The surface this binder covers on its target, a DUF2249 domain-containing protein from Hyphomicrobiales, consists of one face of a helix, the loop that follows it, and a neighboring strand and loop. It mixes aliphatic side chains with charged and polar ones. The binder is a 73-residue helical minibinder that lays its first helix across this surface. All structures and binding effects described here come from computation, and none has been measured in a laboratory.

Target sequence: MTPIAAETERVIDIKDIDPRHRHMIIQQLVAHLAPGASLQLVVDHDPKPLRFQLEAKHGAHCQWTYLEQGPDIWRVRLQL

Starting binder: NLRRARWRRERRIWRRVLIVAIQVFIDYKKFEGLYDEEALFREFRNSLREGGFKLKYFTEDDVREDFRRIFNQ

Folding the sequences together gives this model.
């Protein structure tokens, strides 16, 4: 087993992105993730609509984990 | 000029998205032991097109340059 998570988990801050584009961006990133890869999202609110969309499309294969739950900064780990 | 400033800001934001997409793709492909840069770039490019990702701020050459740079870090 090779430990790569500490140096390679990619973090994307989407709070500066137009809300209408945020869903498209994240779905594009998830579509290009290899199995087992993870991505950390940084936003300024609880991104429930995005969560529902990802769960509807990917089901149990897309794991959603809150790493920080506000009030100013929300961090979510996405893993396929 | 506000219009030019808005365009530059949006391009910076979308470039950060592109960079993360390249990093995630390359990280896993190298973990799988795949190192053919040109073949991997073509796969990445095709995946973006199939996913409907629109890169209106970037030419294919822009994407290839970022891909090559990240691949060779």
């Amino acid at each position: 087993m090779t430990p790569i998570a500490a140096e390679t988990e990619r973090v994307i801050d989407i709070k500066d992105i137009d809300p209408r584009h945020r869903h498209m961006i994240i779905q594009q990133l998830v579509a290009h993730l290899a199995p087992g890869a993870s991505l950390q999202l940084v936003v300024d609110h609880d991104p429930k609509p995005l969560r529902f969309q990802l769960e509807a499309k990917h089901g149990a294969h897309c794991q959603w984990t809150y790493l920080e739950q506000g009030p100013d900064i929300w961090r979510v780990r996405l893993q396929l | 000029n506000l219009r030019r400033a808005r365009w530059r800001r949006e391009r910076r934001i979308w470039r950060r998205v592109l960079i993360v997409a390249i990093q995630v793709f390359i990280d896993y492909k190298k973990f799988e032991g795949l190192y053919d840069e040109e073949a991997l770039f073509r796969e990445f490019r095709n995946s973006l097109r199939e996913g409907g990702f629109k890169l209106k701020y970037f030419t294919e050459d822009d994407v290839r340059e970022d891909f090559r740079r990240i691949f060779n870090q």

Each variant is built on the incumbent, the best design so far, and compared with it. Edits always refer to the binder.

The Y28V variant comes first, and its predicted binding is weaker than that of the incumbent, here the starting design. Binder Tyr28 rests against target Ala34 and Pro35, in the loop after the helix. The valine variant cannot be placed with confidence, so its contacts are unknown, but a short, branched side chain may fail to reach that loop.

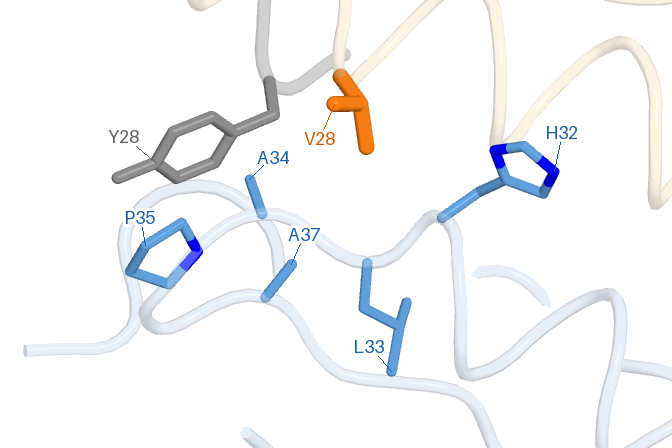
Y28V near target Leu33, Ala34 and Pro35, with the old side chain in gray, the new one in orange and target residues in blue. Dashes in these pictures mark polar contacts in a single prediction; some don't hold up in repeat predictions, and the text doesn't count them.

The V24Y variant is predicted to bind the target less avidly than the incumbent. Binder Val24, on the first helix, sits against target Arg10 and Leu33. With tyrosine there, no reliable complex emerges. A plausible reading is that the space suits a compact aliphatic group and cannot take a long, rigid ring.

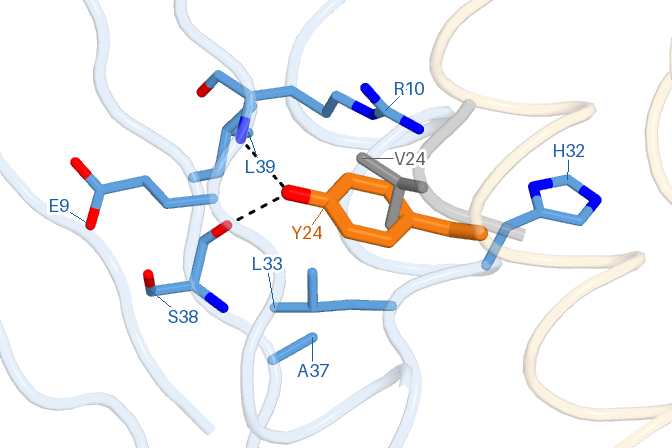
V24Y among target Arg10, His32, Leu33 and Leu39.

Against the incumbent, the A21R variant loses on predicted affinity. Binder Ala21 faces the target helix and only grazes Leu29. Arginine offers more reach, but would bring a charge up to a hydrophobic side chain, where shedding water is costly. That explanation is tentative, since the variant has no dependable pose.

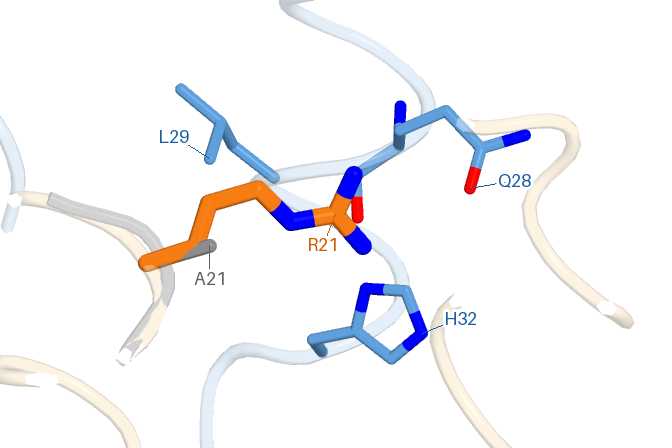
A21R laid onto the earlier design's pose, beside target Gln28, Leu29 and His32.

Incorporating Q23Y is expected to reduce affinity. Binder Gln23 lies along target Arg10, and the tyrosine variant's position on the target is uncertain. Aromatic rings can stack on arginine, but here a slimmer, flexible polar side chain seems to fit better.

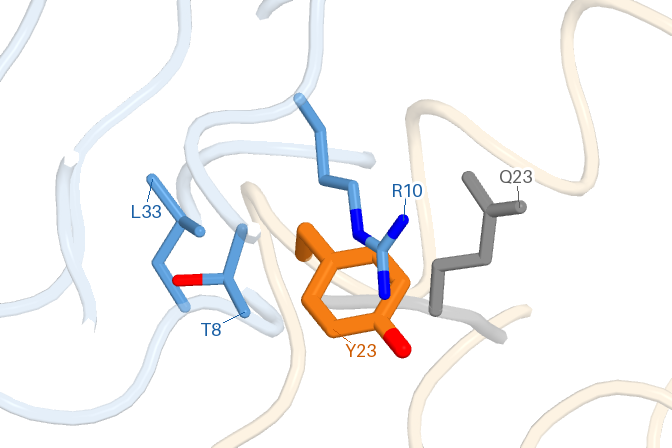
Q23Y overlaid on the earlier design's pose, near target Thr8, Arg10 and Leu33.

Bearing the V17L and F53S substitutions, the binder is predicted to bind less strongly. Binder Val17 nestles among target Ile12, Ile17 and Ile25, while binder Phe53, in the loop after the second helix, leans on target Gln28. Leucine changes the shape presented to the isoleucines, and serine removes a ring. No trustworthy pose results, and either edit or both could be responsible.

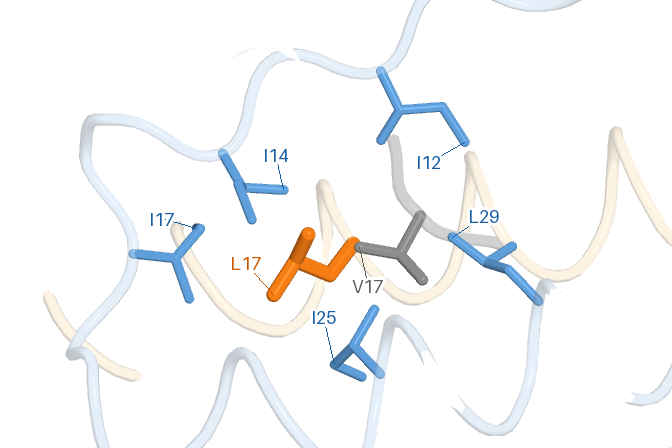
V17L among target Ile12, Ile17, Ile25 and Leu29.

If the binder takes on A21F, its engagement with the target is expected to be enhanced. Where alanine only brushes target Leu29, phenylalanine packs against both Gln28 and Leu29, and binder Val24 now meets Leu29 too. Given the arginine result, the gain probably comes from filling this space with uncharged, hydrophobic bulk. The A21F variant becomes the incumbent.

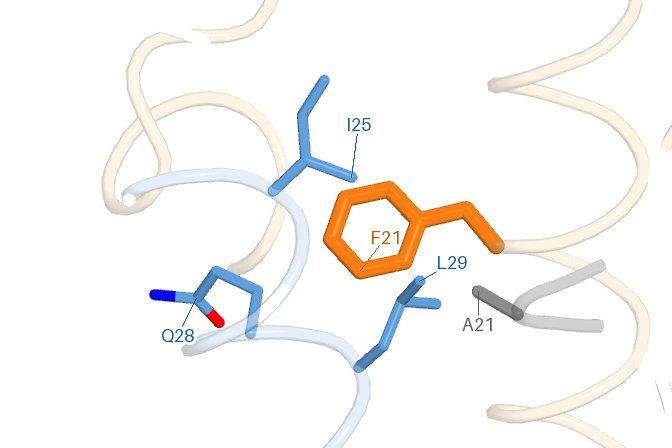
A21F beside target Ile25, Gln28 and Leu29.

The Y28K variant is assessed next, and its computed binding is far weaker than the incumbent's. Binder Tyr28 at this stage spans target His32, Ala34 and Pro35, whereas the lysine variant finds no convincing placement. In this background the binder may depend on the broad surface the ring offers to the loop.

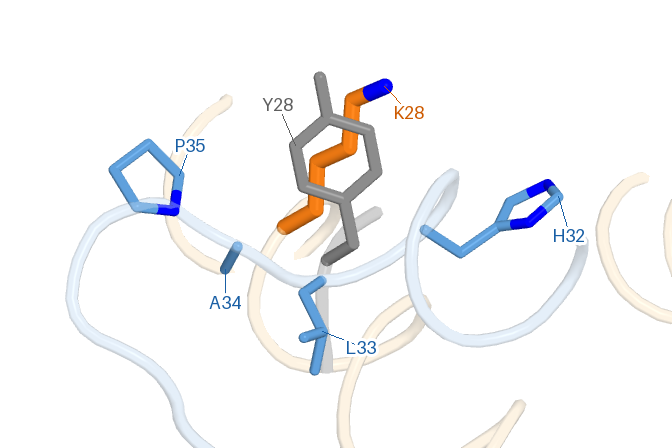
Y28K laid onto the earlier design's pose, near target His32, Ala34 and Pro35.

The variant with V17I and F31Q is predicted to bind more avidly than the incumbent. In the incumbent, binder Val17 touches target Ile17 and Ile25. Isoleucine keeps valine's branching, adds a carbon and also reaches target Ile12. Toward the end of the first helix, binder Phe31 packs on target Ala34 and Pro35, which glutamine only skims.

Elsewhere, binder Arg16 gains a hydrogen bond to the backbone of target Asp13, binder Tyr28 meets target Leu33, and binder Gly51 makes a backbone hydrogen bond to target Gln28. Fuller packing among the isoleucines is an attractive explanation, but neither edit is tested alone. Both are carried forward.

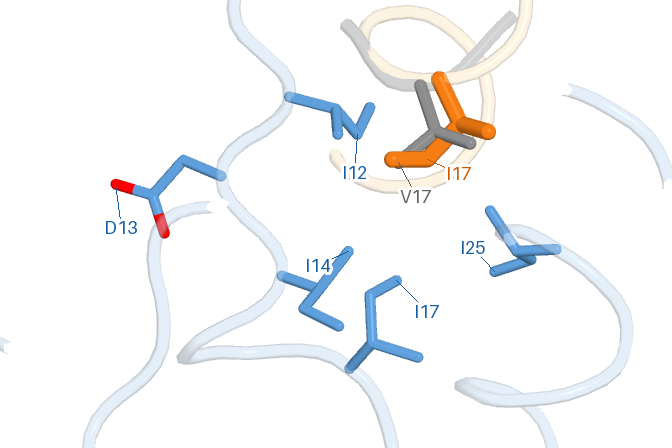
V17I near target Ile12, Asp13, Ile17 and Ile25.

Against this incumbent, the S47V variant loses on modelled affinity. Binder Ser47, on the second helix, hydrogen-bonds to target His32, while valine can only rest against it. Binder Phe53 picks up target Gln28, but the Arg16 bond to target Asp13 disappears, as does some packing by binder Ile13 and Phe21. The added hydrophobic contact apparently does not repay these losses.

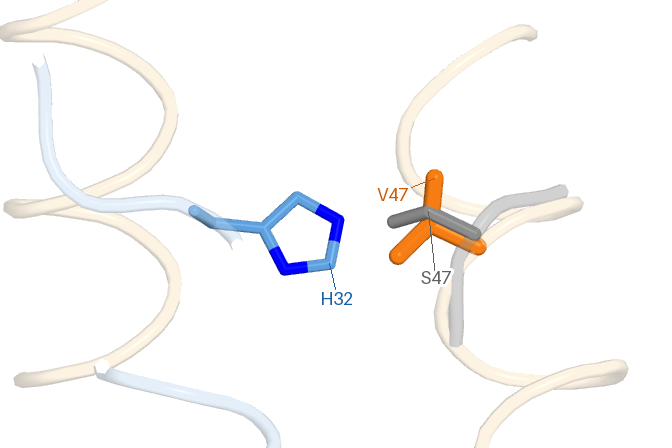
S47V beside target His32.

Incorporating Y28K, now alongside Ile17 and Gln31 in the binder, is predicted to leave affinity about the same. Tyrosine covers target Leu33, Ala34 and Pro35, while lysine lies against His32 and Ala34, presumably using its long hydrocarbon stem. The contrast with the earlier Y28K variant suggests that the need for the ring depends on the rest of the interface. The incumbent stands and keeps Tyr28.

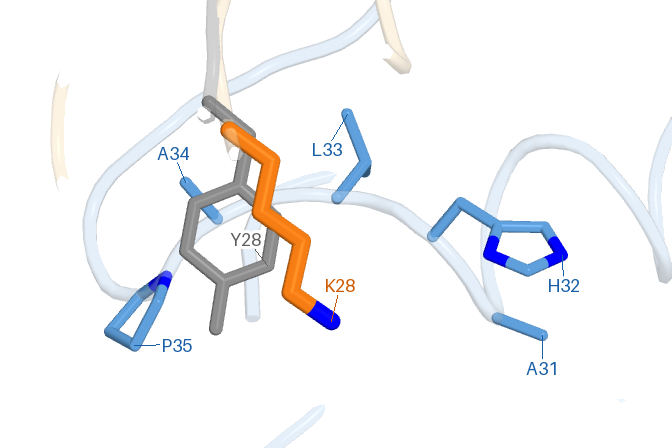
Y28K near target His32, Leu33, Ala34 and Pro35.

Bearing the V24I substitution, the binder is predicted to bind more strongly. Isoleucine touches the same target residues as valine: Arg10, Leu29, His32 and Leu33. Binder Phe21 gains target His32 and gives up Ile25, while binder Ile13 and Val20 lose some packing. The contacts alone do not explain the gain, though one extra carbon may fill a space too tight for tyrosine. V24I joins the incumbent.

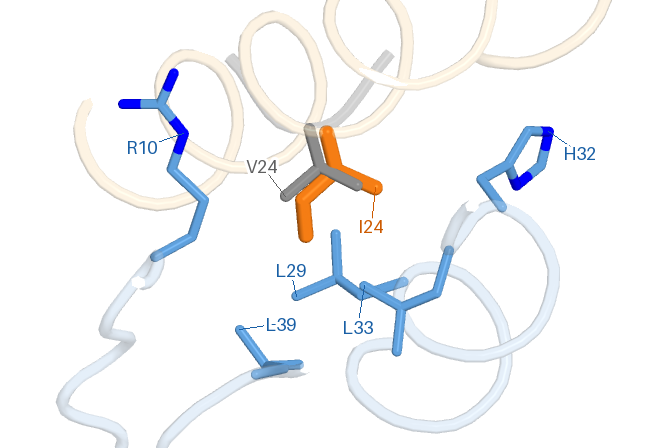
V24I among target Arg10, Leu29, His32 and Leu33.

If the binder takes on K54P, its engagement is expected to be severely impaired. Binder Lys54, in the loop after the second helix, lies against target His21, and proline makes no lasting contact. Several binder aromatics find new packing on target isoleucines, but Phe21 leaves target His32, and Arg16 loses both its bond to target Asp13 and its salt bridge with target Asp16. Proline's constrained backbone may reshape the loop and shift how the binder sits.

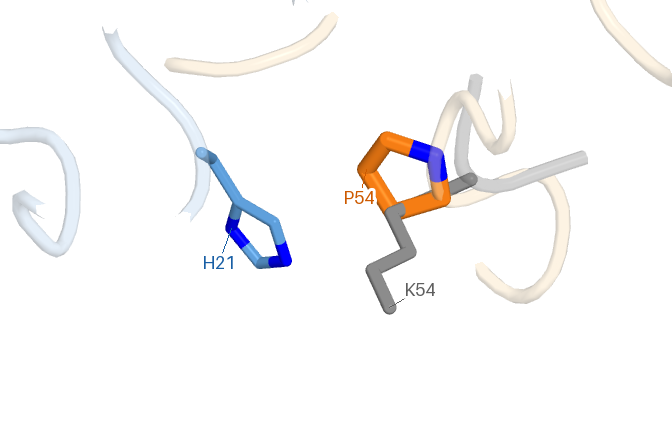
K54P beside target His21.

For the G51N variant, predicted binding is weaker than the incumbent's. Binder Gly51, on the second helix, lightly touches target Met24 and Gln28. Asparagine packs on Gln28, and binder Val20 regains target Leu29, so the contacts offer no clear reason for the decline. Glycine may allow a backbone shape or close approach that a side chain hinders.

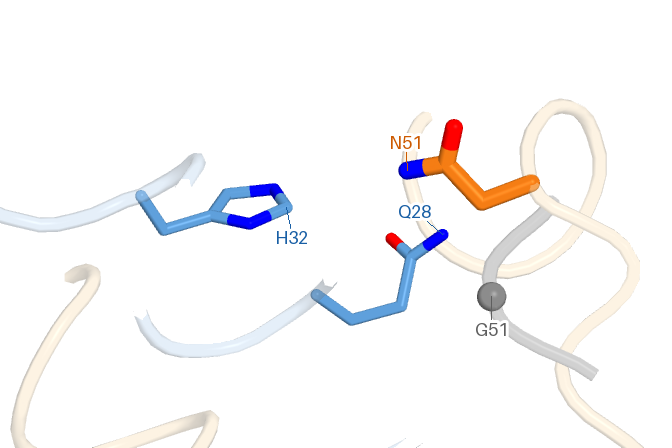
G51N near target Gln28 and His32.

The variant with D27E and D66E is predicted to bind far less avidly than the incumbent. Glutamate preserves the salt bridge from binder position 27 to target Arg10, and position 66, on the third helix, has no steady target contact before or after. Binder Arg9 pairs with target Asp16, and binder Gln23 hydrogen-bonds to Arg10. However, binder Arg16 loses its links to target Asp13 and Asp16, and binder Ile24 comes off Arg10. The longer acid may displace the first helix, although an indirect effect of D66E cannot be excluded.

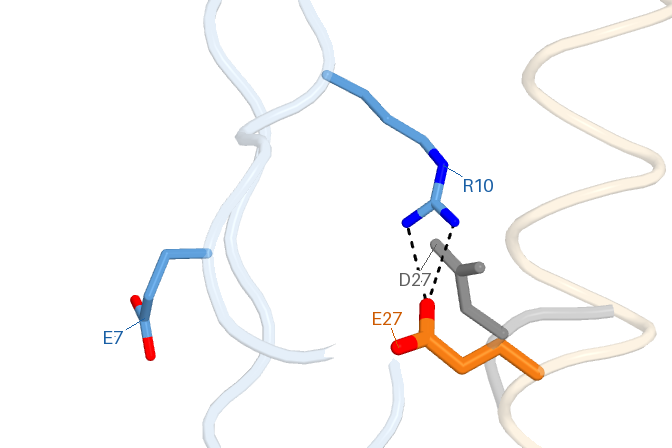
D27E near target Glu7 and Arg10.

Against the incumbent, the D27A variant loses heavily on predicted affinity. Alanine cannot make the salt bridge that binder Asp27 forms with target Arg10, and the complex is no longer confidently modelled. This single edit suggests that the charge pair is an important anchor.

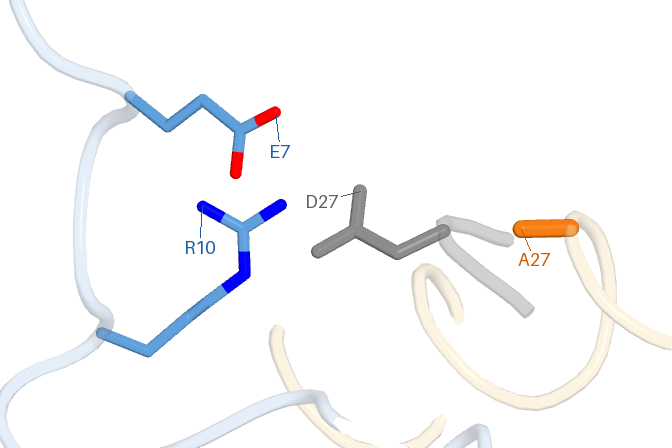
D27A near target Glu7 and Arg10.

Incorporating F21T is expected to reduce affinity sharply. Binder Phe21 covers target Gln28, Leu29 and His32, of which threonine retains only Leu29. New contacts from binder Ile13 to target Ile17 and from binder Trp14 to target Met24 do not compensate. As with alanine, a small side chain seems to leave this part of the target helix poorly covered.

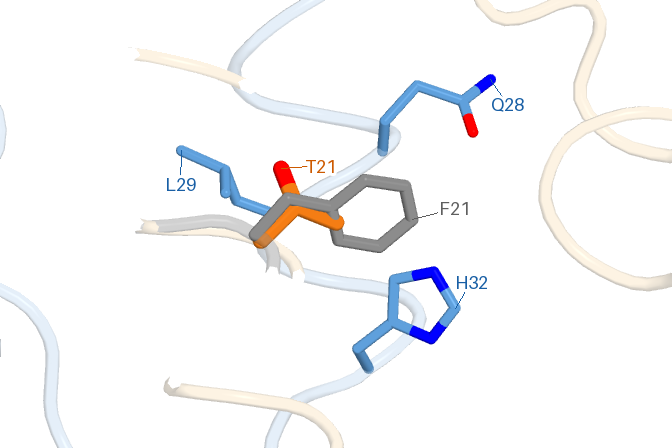
F21T beside target Gln28, Leu29 and His32.

The best design overall carries V17I, A21F, V24I and F31Q. It is predicted to bind far better than the starting design, and its interface is modelled with confidence.

Final binder: NLRRARWRRERRIWRRILIVFIQIFIDYKKQEGLYDEEALFREFRNSLREGGFKLKYFTEDDVREDFRRIFNQ

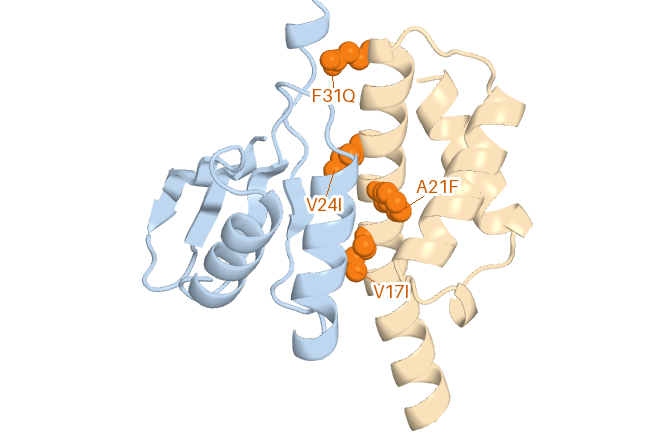
The whole final complex, with the target in pale blue, the binder in pale orange and side chains that differ from the start as orange spheres.

For this target, the predictions favor a helix with a closely fitted hydrophobic stripe. Binder position 21 wants a large nonpolar ring over target Gln28, Leu29 and His32. Position 24 prefers isoleucine against target Arg10, Leu29, His32 and Leu33. Isoleucine also appears to suit position 17, among target Ile12, Ile17 and Ile25, though its benefit is not separated from that of binder Gln31, which in the final model hydrogen-bonds to the backbone of target Pro35. Binder Trp14 and Val20 extend the stripe but are never varied.

Around the stripe, the predictions favor binder Asp27 paired with target Arg10, with binder Gln23 alongside. Binder Arg16 is not edited, but its bond to target Asp13 vanishes in several variants with weaker predicted binding, so it looks worth protecting. Tyrosine is the safest choice at binder position 28, where lysine is tolerated in only one background, and Ser47, Gly51 and Lys54 are best retained. The predictions argue against small or charged side chains at 21, tyrosine at 23 or 24, valine at 28, loss of the acid at 27 and proline at 54. Even lengthening that acid calls for caution, since an intact salt bridge does not guarantee that the neighboring contacts survive.